# Mutating a nanobody against an SMI1/KNR4 family protein

The target is a bacterial SMI1/KNR4 family protein.

Target sequence: MTEIDQAVKRLVESGLAPRDFMCGCSEEEVNELEEFFGIQLPEAYRYFLERLGKSAGTFLIGTDFLFATLKQLRSEAEDLLETDNAPFRLSSRHFVFAVHQGYQFLFFDALAGDDPPVLHYLEGESEPKEVFPCFSRWLSNAVDDEIKAQEALEKGE

Starting nanobody, numbered sequentially along the chain: QVQLQESGGGLVEAGGSLRLSCLGSGLISSIDGNGWFRQAPGKEREFVASIRVRSGRTNYADSVKGRFTISRDNAKNTVYLQMSSLKPEDTAVYYCAGDLPLPAYVWGQGTQVTVSS

Folding the sequences together gives this model.
Amino acid sequence: MTEIDQAVKRLVESGLAPRDFMCGCSEEEVNELEEFFGIQLPEAYRYFLERLGKSAGTFLIGTDFLFATLKQLRSEAEDLLETDNAPFRLSSRHFVFAVHQGYQFLFFDALAGDDPPVLHYLEGESEPKEVFPCFSRWLSNAVDDEIKAQEALEKGE
Amino acid sequence: QVQLQESGGGLVEAGGSLRLSCLGSGLISSIDGNGWFRQAPGKEREFVASIRVRSGRTNYADSVKGRFTISRDNAKNTVYLQMSSLKPEDTAVYYCAGDLPLPAYVWGQGTQVTVSS
Repeated sequence: MTEIDQAVKRLVESGLAPRDFMCGCSEEEVNELEEFFGIQLPEAYRYFLERLGKSAGTFLIGTDFLFATLKQLRSEAEDLLETDNAPFRLSSRHFVFAVHQGYQFLFFDALAGDDPPVLHYLEGESEPKEVFPCFSRWLSNAVDDEIKAQEALEKGE
Repeated sequence: QVQLQESGGGLVEAGGSLRLSCLGSGLISSIDGNGWFRQAPGKEREFVASIRVRSGRTNYADSVKGRFTISRDNAKNTVYLQMSSLKPEDTAVYYCAGDLPLPAYVWGQGTQVTVSS
């Protein structure tokens, strides 16, 4: 929660997600996801959705992670695994929270605590890897990477 | 370190064509894909097209499907965006991007495309 608040603060201050373009999910919308998937979402991820789950400016442009797309992401991830002939299979405990351009996805085990480890699958790599020890660390890193990339563009202009 | 440099932008009349190029240098083995994005004045940057380095799989935004083609010349470390049937609403700065693992990007500096009516 505190780490997520700090990441959101940096995102707003950078101009990547101006307040006009930042919108969170309602309690009803998060409950809809939980009912659809038959799972309880981890508290850190639920908190993220309530802050920026519907709109986050240009944050993670090119990546599907917003509420309007979340119900489709698992099938997109399964399609990628099938196309790769990967031995790995998503279990009923896994929640896919981001898919990038159809060739990589991020997910967590929804039962692995309030701020679960983040796993990443990349096309061609038969098995996923744990890339962050918790969701809040992934979010903080993603925000900082976007800020760094924006600063590099502004410096070059 | 990966560096990307776009070229090929300019002024073109509606219905015309342009070919954008993006030359990669440095640690280009660290990128898994390339993309083109664009930003019109007063608007957010938006996705245009992407291509995977190894598989060649492509994706396009609905607004450009059938008009734009992304391709890559691996020998030249160059990504292309062939734009045809250009419209005034295609006017934007076009940015080349290198896809890093854990959806992060390295960006080029951009090239201006202006489509006059």

All structures and mutation effects described here come from computational prediction, not from measurement.

## D99->P

Q: Binder D99, in CDR3, hydrogen-bonds to target H100 and Y103 and rests against Y103. What does proline do here?

A: The mutation is predicted to weaken binding, and the parent stays. The mutant cannot be placed reliably on the target. Proline lacks the carboxylate for those bonds and restricts the backbone, and either could matter.

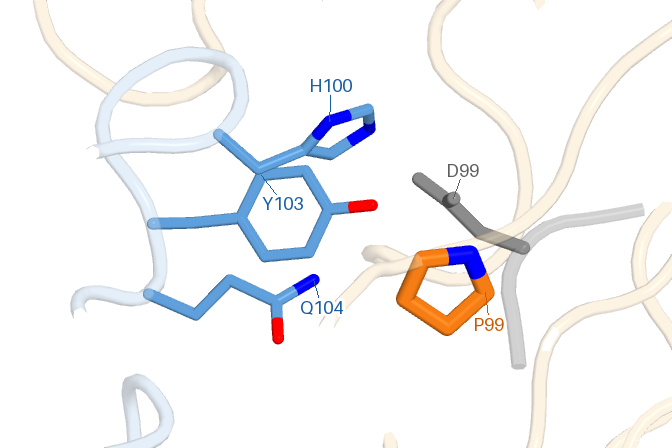
D99->P, with the old side chain in gray, the new one in orange and target H100, Y103 and Q104 in blue. In every panel, a dashed line is a polar contact in that particular model; the description keeps to bonds found in a majority of the models.

## R57->K

Q: In CDR2, binder R57 hydrogen-bonds to the backbone of target G102. How does lysine compare?

A: It is predicted to be neutral and is not kept. The binding geometry is uncertain, so the idea that one long, positive side chain substitutes for another remains tentative.

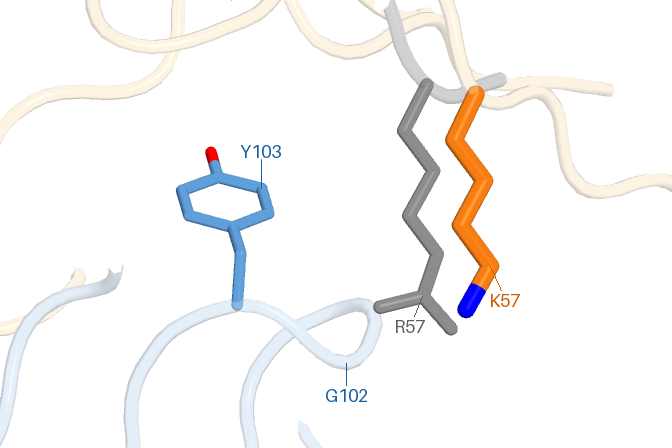
R57->K beside target G102 and Y103.

## A104->S

Q: Binder A104, in CDR3, only grazes target D145. What follows from adding a hydroxyl?

A: The modelled interaction is essentially unchanged, so alanine stays. Serine also just grazes D145, suggesting that the hydroxyl finds little use. Contacts gained elsewhere, including binder E44 against target F21, bring no clear advantage.

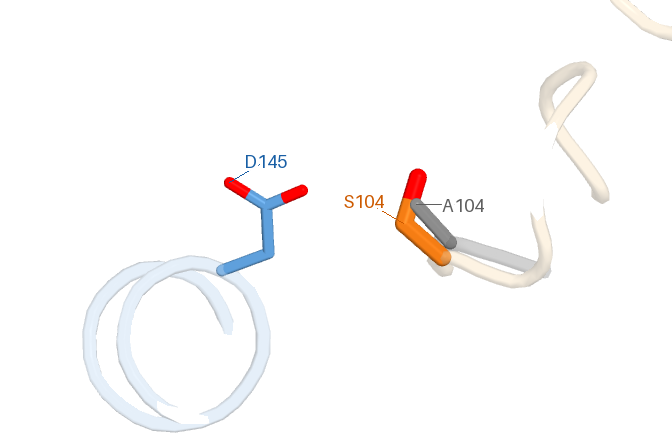
A104->S beside target D145.

## Y105->D

Q: Binder Y105, in CDR3, lies against target H100 and hydrogen-bonds to it. What happens with aspartate?

A: The predicted effect is negative, and the mutation is dropped. No dependable bound arrangement emerges. A short acidic side chain may fill the space poorly and be repelled by nearby target E146.

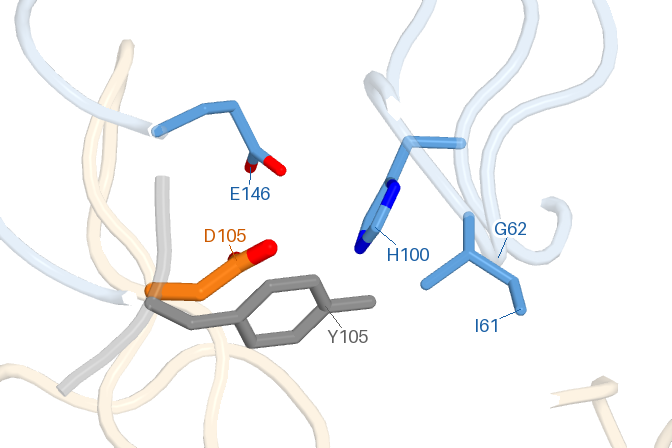
Y105->D with target I61, G62, H100 and E146.

## L102->N

Q: Binder L102, in CDR3, touches target H120, V131 and F132, while its backbone hydrogen-bonds to target Q104. How does asparagine fare?

A: It is expected to reduce affinity, so leucine remains. The new contacts cannot be assigned with confidence, but a polar amide is probably a poor match for this largely nonpolar patch.

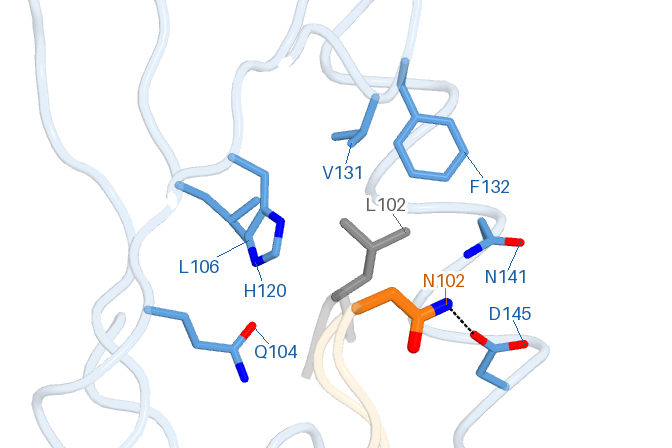
L102->N with target residues including Q104, H120, V131 and F132.

## Y105->R

Q: The parent still has Y105 in CDR3, touching and hydrogen-bonding to target H100. What does arginine do?

A: The modelled interaction gets much stronger, and this design becomes the parent. R105 forms a salt bridge with target E146, lies against target I61 and hydrogen-bonds to its backbone. Elsewhere, a few contacts appear, while binder P103 loses touch with target H100 and L106. Arginine's reach and positive charge probably let it engage the target's helix and loop together, which also fits the result with aspartate.

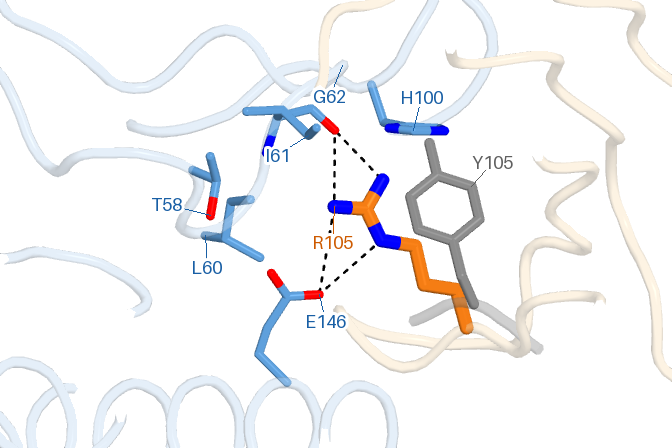
Y105->R with target residues including I61, H100 and E146.

## R52->L

Q: Binder R52, in CDR2, leans on target Y103 and engages target E123 through a salt bridge and a hydrogen bond to its backbone. What if it becomes leucine?

A: The mutation is predicted to be deleterious and is discarded. Leucine still touches Y103 but loses both links to E123, and binder W107 parts from target A149. Nonpolar contact alone apparently cannot replace the polar pairing.

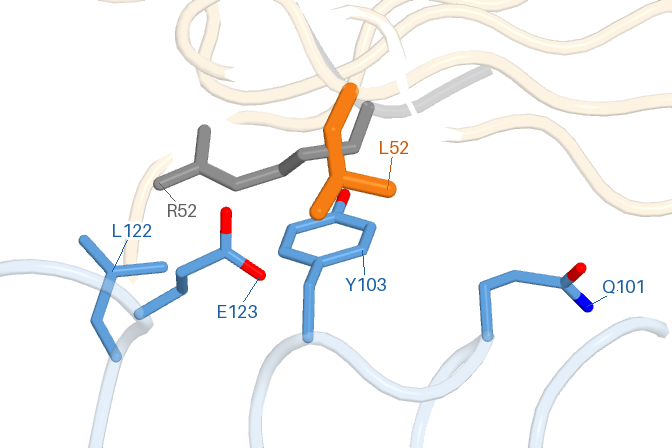
R52->L with target Q101, Y103, L122 and E123.

## S50->F

Q: Binder S50, in CDR2, touches and hydrogen-bonds to target Q101. What is the effect of the much larger phenylalanine?

A: It is predicted to strengthen binding and joins Y105->R in the parent. F50 gives up the hydrogen bond but contacts both target Q101 and Y103, while binder R57 gains a bond to the Q101 backbone. The ring's broader contact surface likely outweighs the lost hydroxyl.

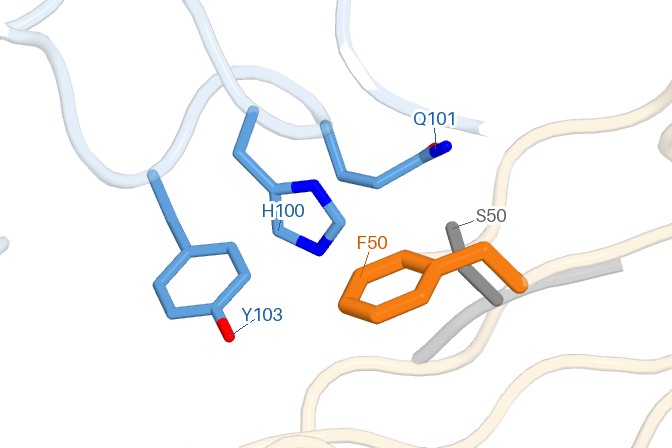
S50->F with target H100, Q101 and Y103.

## R57->Q

Q: Binder R57, in CDR2, now hydrogen-bonds to the backbone of target Q101. How does glutamine perform?

A: The modelled interaction gets much weaker, so arginine stays. Q57 makes no consistent target contact. Other contacts come and go, with losses including the bonds from binder N59 to the Q101 backbone and from binder D99 to target Y103. This wider rearrangement may contribute, but the contacts do not single out a cause.

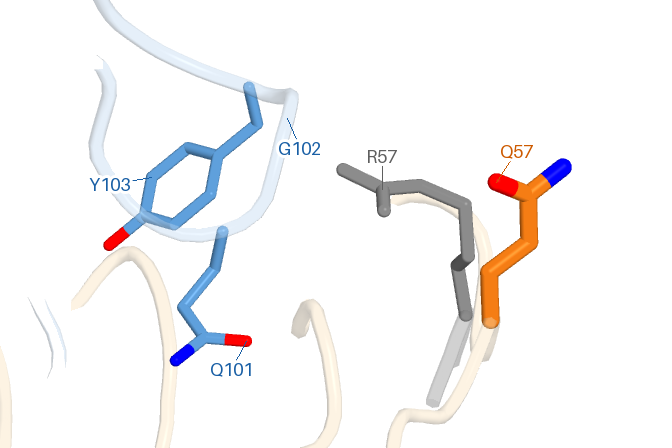
R57->Q with target Q101, G102 and Y103.

## D99->L

Q: Binder D99, in CDR3, hydrogen-bonds to target H100 and Y103 and sits against H100. What happens with leucine, similar in shape but nonpolar?

A: The predicted effect is strongly negative, and the parent is retained. Leucine touches H100 but makes neither bond. Binder R57 also loses its bond to target Q101, and binder R105 its packing against target I61. Together with the proline design, this suggests that the position needs aspartate's hydrogen-bond acceptors.

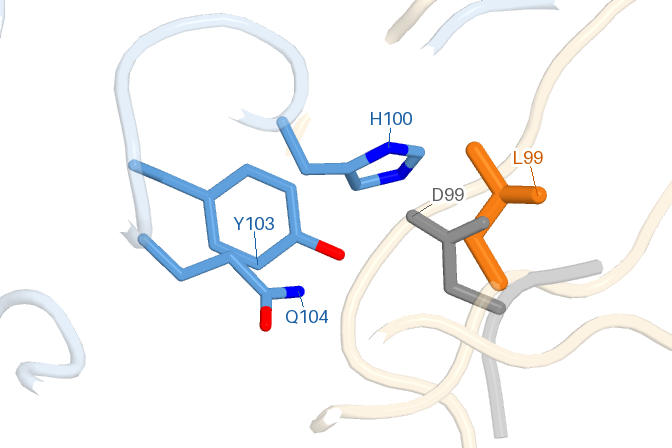
D99->L with target H100, Y103 and Q104.

## N59->S

Q: Binder N59, in CDR2, hydrogen-bonds to both the side chain and the backbone of target Q101. What does the shorter serine do?

A: Predicted binding is about the same, and asparagine is kept. Serine holds only the side-chain bond, while binder L102 gains contacts with target H100 and Q104. The backbone bond may be dispensable, or those gains may offset its loss.

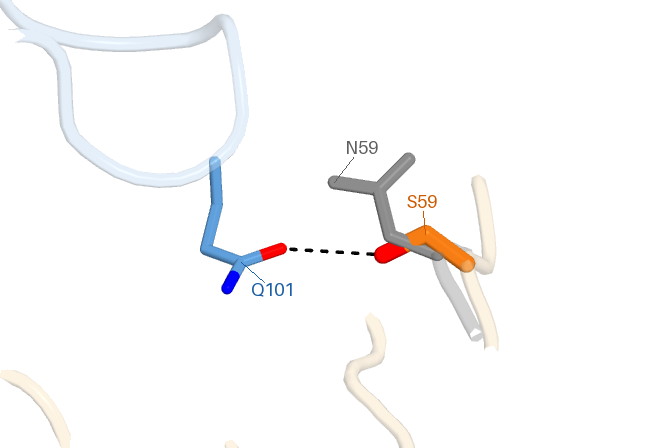
N59->S beside target Q101.

## R57->Y

Q: Binder R57 still links CDR2 to the backbone of target Q101 by a hydrogen bond. What does tyrosine bring?

A: The mutation is predicted to be neutral and is not carried forward. Y57 only brushes Q101, binder N59 loses its bond to that backbone, and binder L102 exchanges some contacts. Glutamine loses the same bonds to Q101, so they alone cannot explain its large penalty. Binder D99 keeps its bond to target Y103 here, which might be part of the difference.

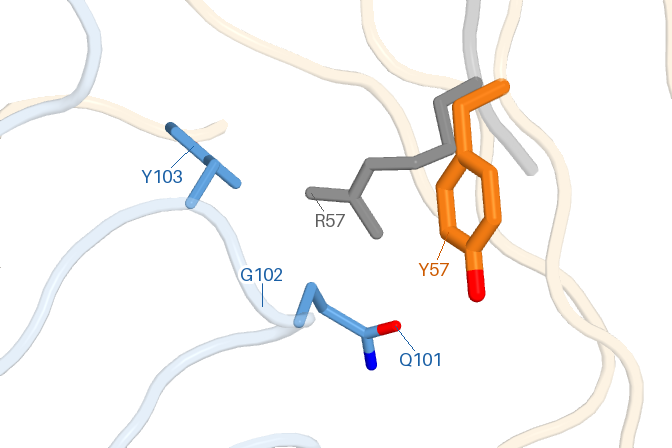
R57->Y with target Q101, G102 and Y103.

## R54->K

Q: Binder R54, in CDR2, donates a hydrogen bond to the backbone of target E123. What changes with lysine?

A: Expected affinity hardly moves, and the parent stands. Lysine has no persistent contact with the target, suggesting that this bond contributes little.

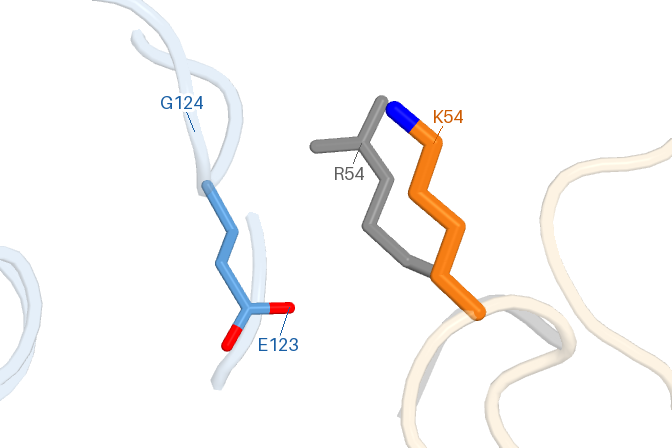
R54->K with target E123 and G124.

## P103->F

Q: In the parent, binder P103 of CDR3 rests against target A142. How does phenylalanine fare there?

A: It is expected to enhance affinity greatly, and this design becomes the parent. F103 contacts target T63 and the strand residues H100, Q104, F105 and L106, although binder R57 loses its bond to target Q101. The larger hydrophobic side chain probably fills space against the strands that proline leaves open.

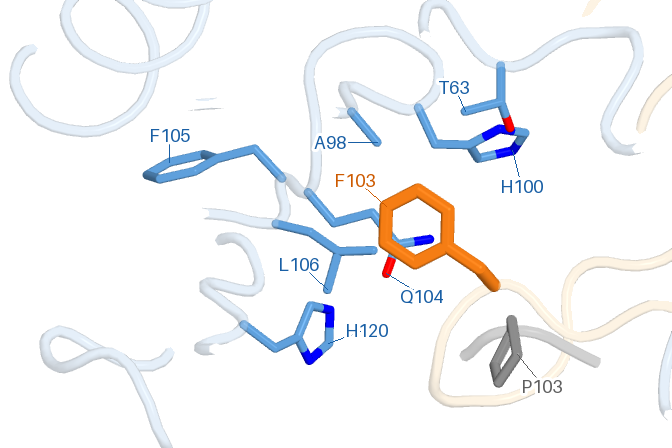
P103->F with target residues including T63, H100, Q104, F105 and L106.

## F103->L

Q: Binder F103, in CDR3, now touches target T63, H100, Q104, F105 and L106. What happens when leucine replaces it?

A: The modelled interaction is about as strong, and phenylalanine stays. Leucine keeps target H100, Q104 and L106, and trades T63 and F105 for L60. Hydrophobic bulk seems to matter more here than an aromatic ring.

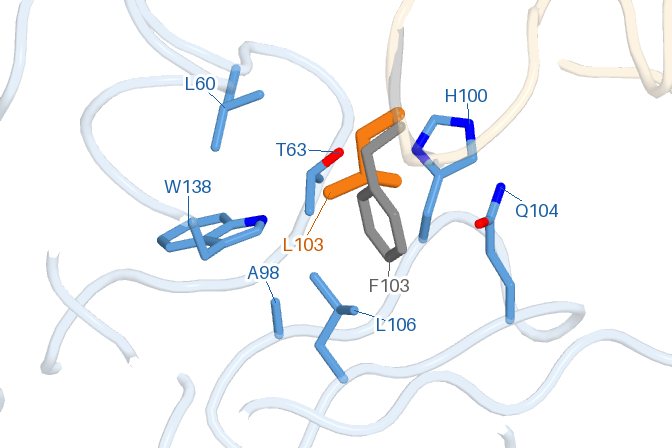
F103->L with target residues including L60, T63, H100, Q104 and L106.

## A104->S

Q: Binder A104, now between F103 and R105 in CDR3, sits against target D145. What does serine do in this setting?

A: The predicted effect is neutral, so alanine is retained. Serine makes only glancing contact with D145, while binder R57 regains its bond to the target Q101 backbone. Again, the hydroxyl appears to find no useful partner.

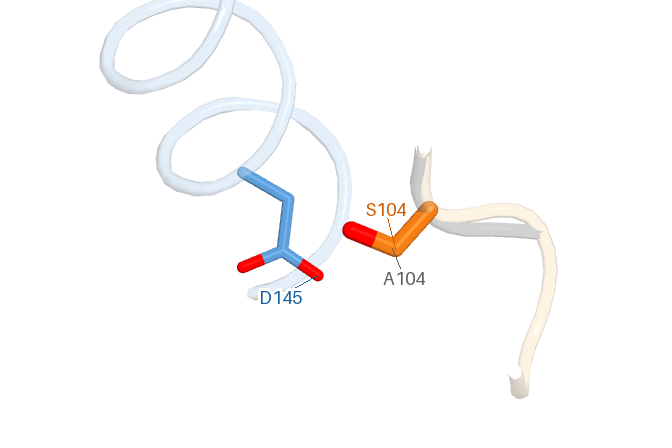
A104->S next to target D145.

## S50->F/P103->F/Y105->R

The best design overall carries these three mutations. Its interface is modelled with confidence, and it is predicted to bind much more strongly than the starting nanobody.

Final sequence: QVQLQESGGGLVEAGGSLRLSCLGSGLISSIDGNGWFRQAPGKEREFVAFIRVRSGRTNYADSVKGRFTISRDNAKNTVYLQMSSLKPEDTAVYYCAGDLPLFARVWGQGTQVTVSS

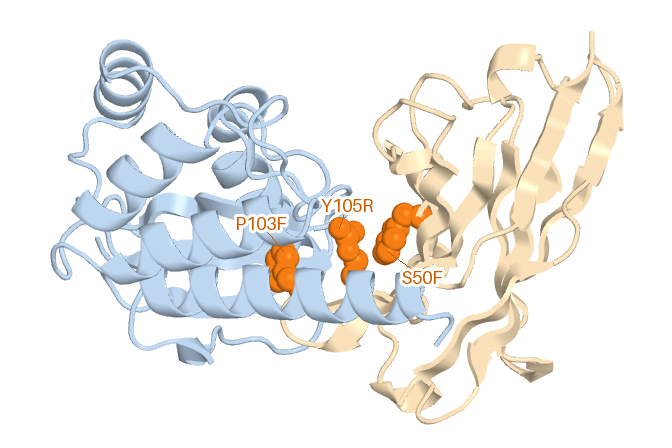
The whole final complex, with the target in pale blue, the binder in pale orange and the side chains of S50->F/P103->F/Y105->R as orange spheres.

## What the predictions favor

In the binder's CDR3, the predictions favor arginine at 105 to reach target E146 and I61, a large hydrophobic residue such as phenylalanine or leucine at 103 to cover the target's strands, and aspartate at 99 to hydrogen-bond with target H100 and Y103. Leucine at 102 appears to suit the patch around target H120 and V131.

In CDR2, they favor phenylalanine at 50 against target Q101 and Y103, and arginine at 52 paired with target E123. Binder framework residues F37, R45 and W107 also contact target I61, though their contribution is untested. Binder positions 54, 59 and 104 tolerate the mild substitutions tried. Position 57 accepts tyrosine and, less certainly, lysine.

The changes to avoid in the binder, according to these predictions, are proline or leucine at 99, leucine at 52, asparagine at 102, aspartate at 105 and, for unclear reasons, glutamine at 57.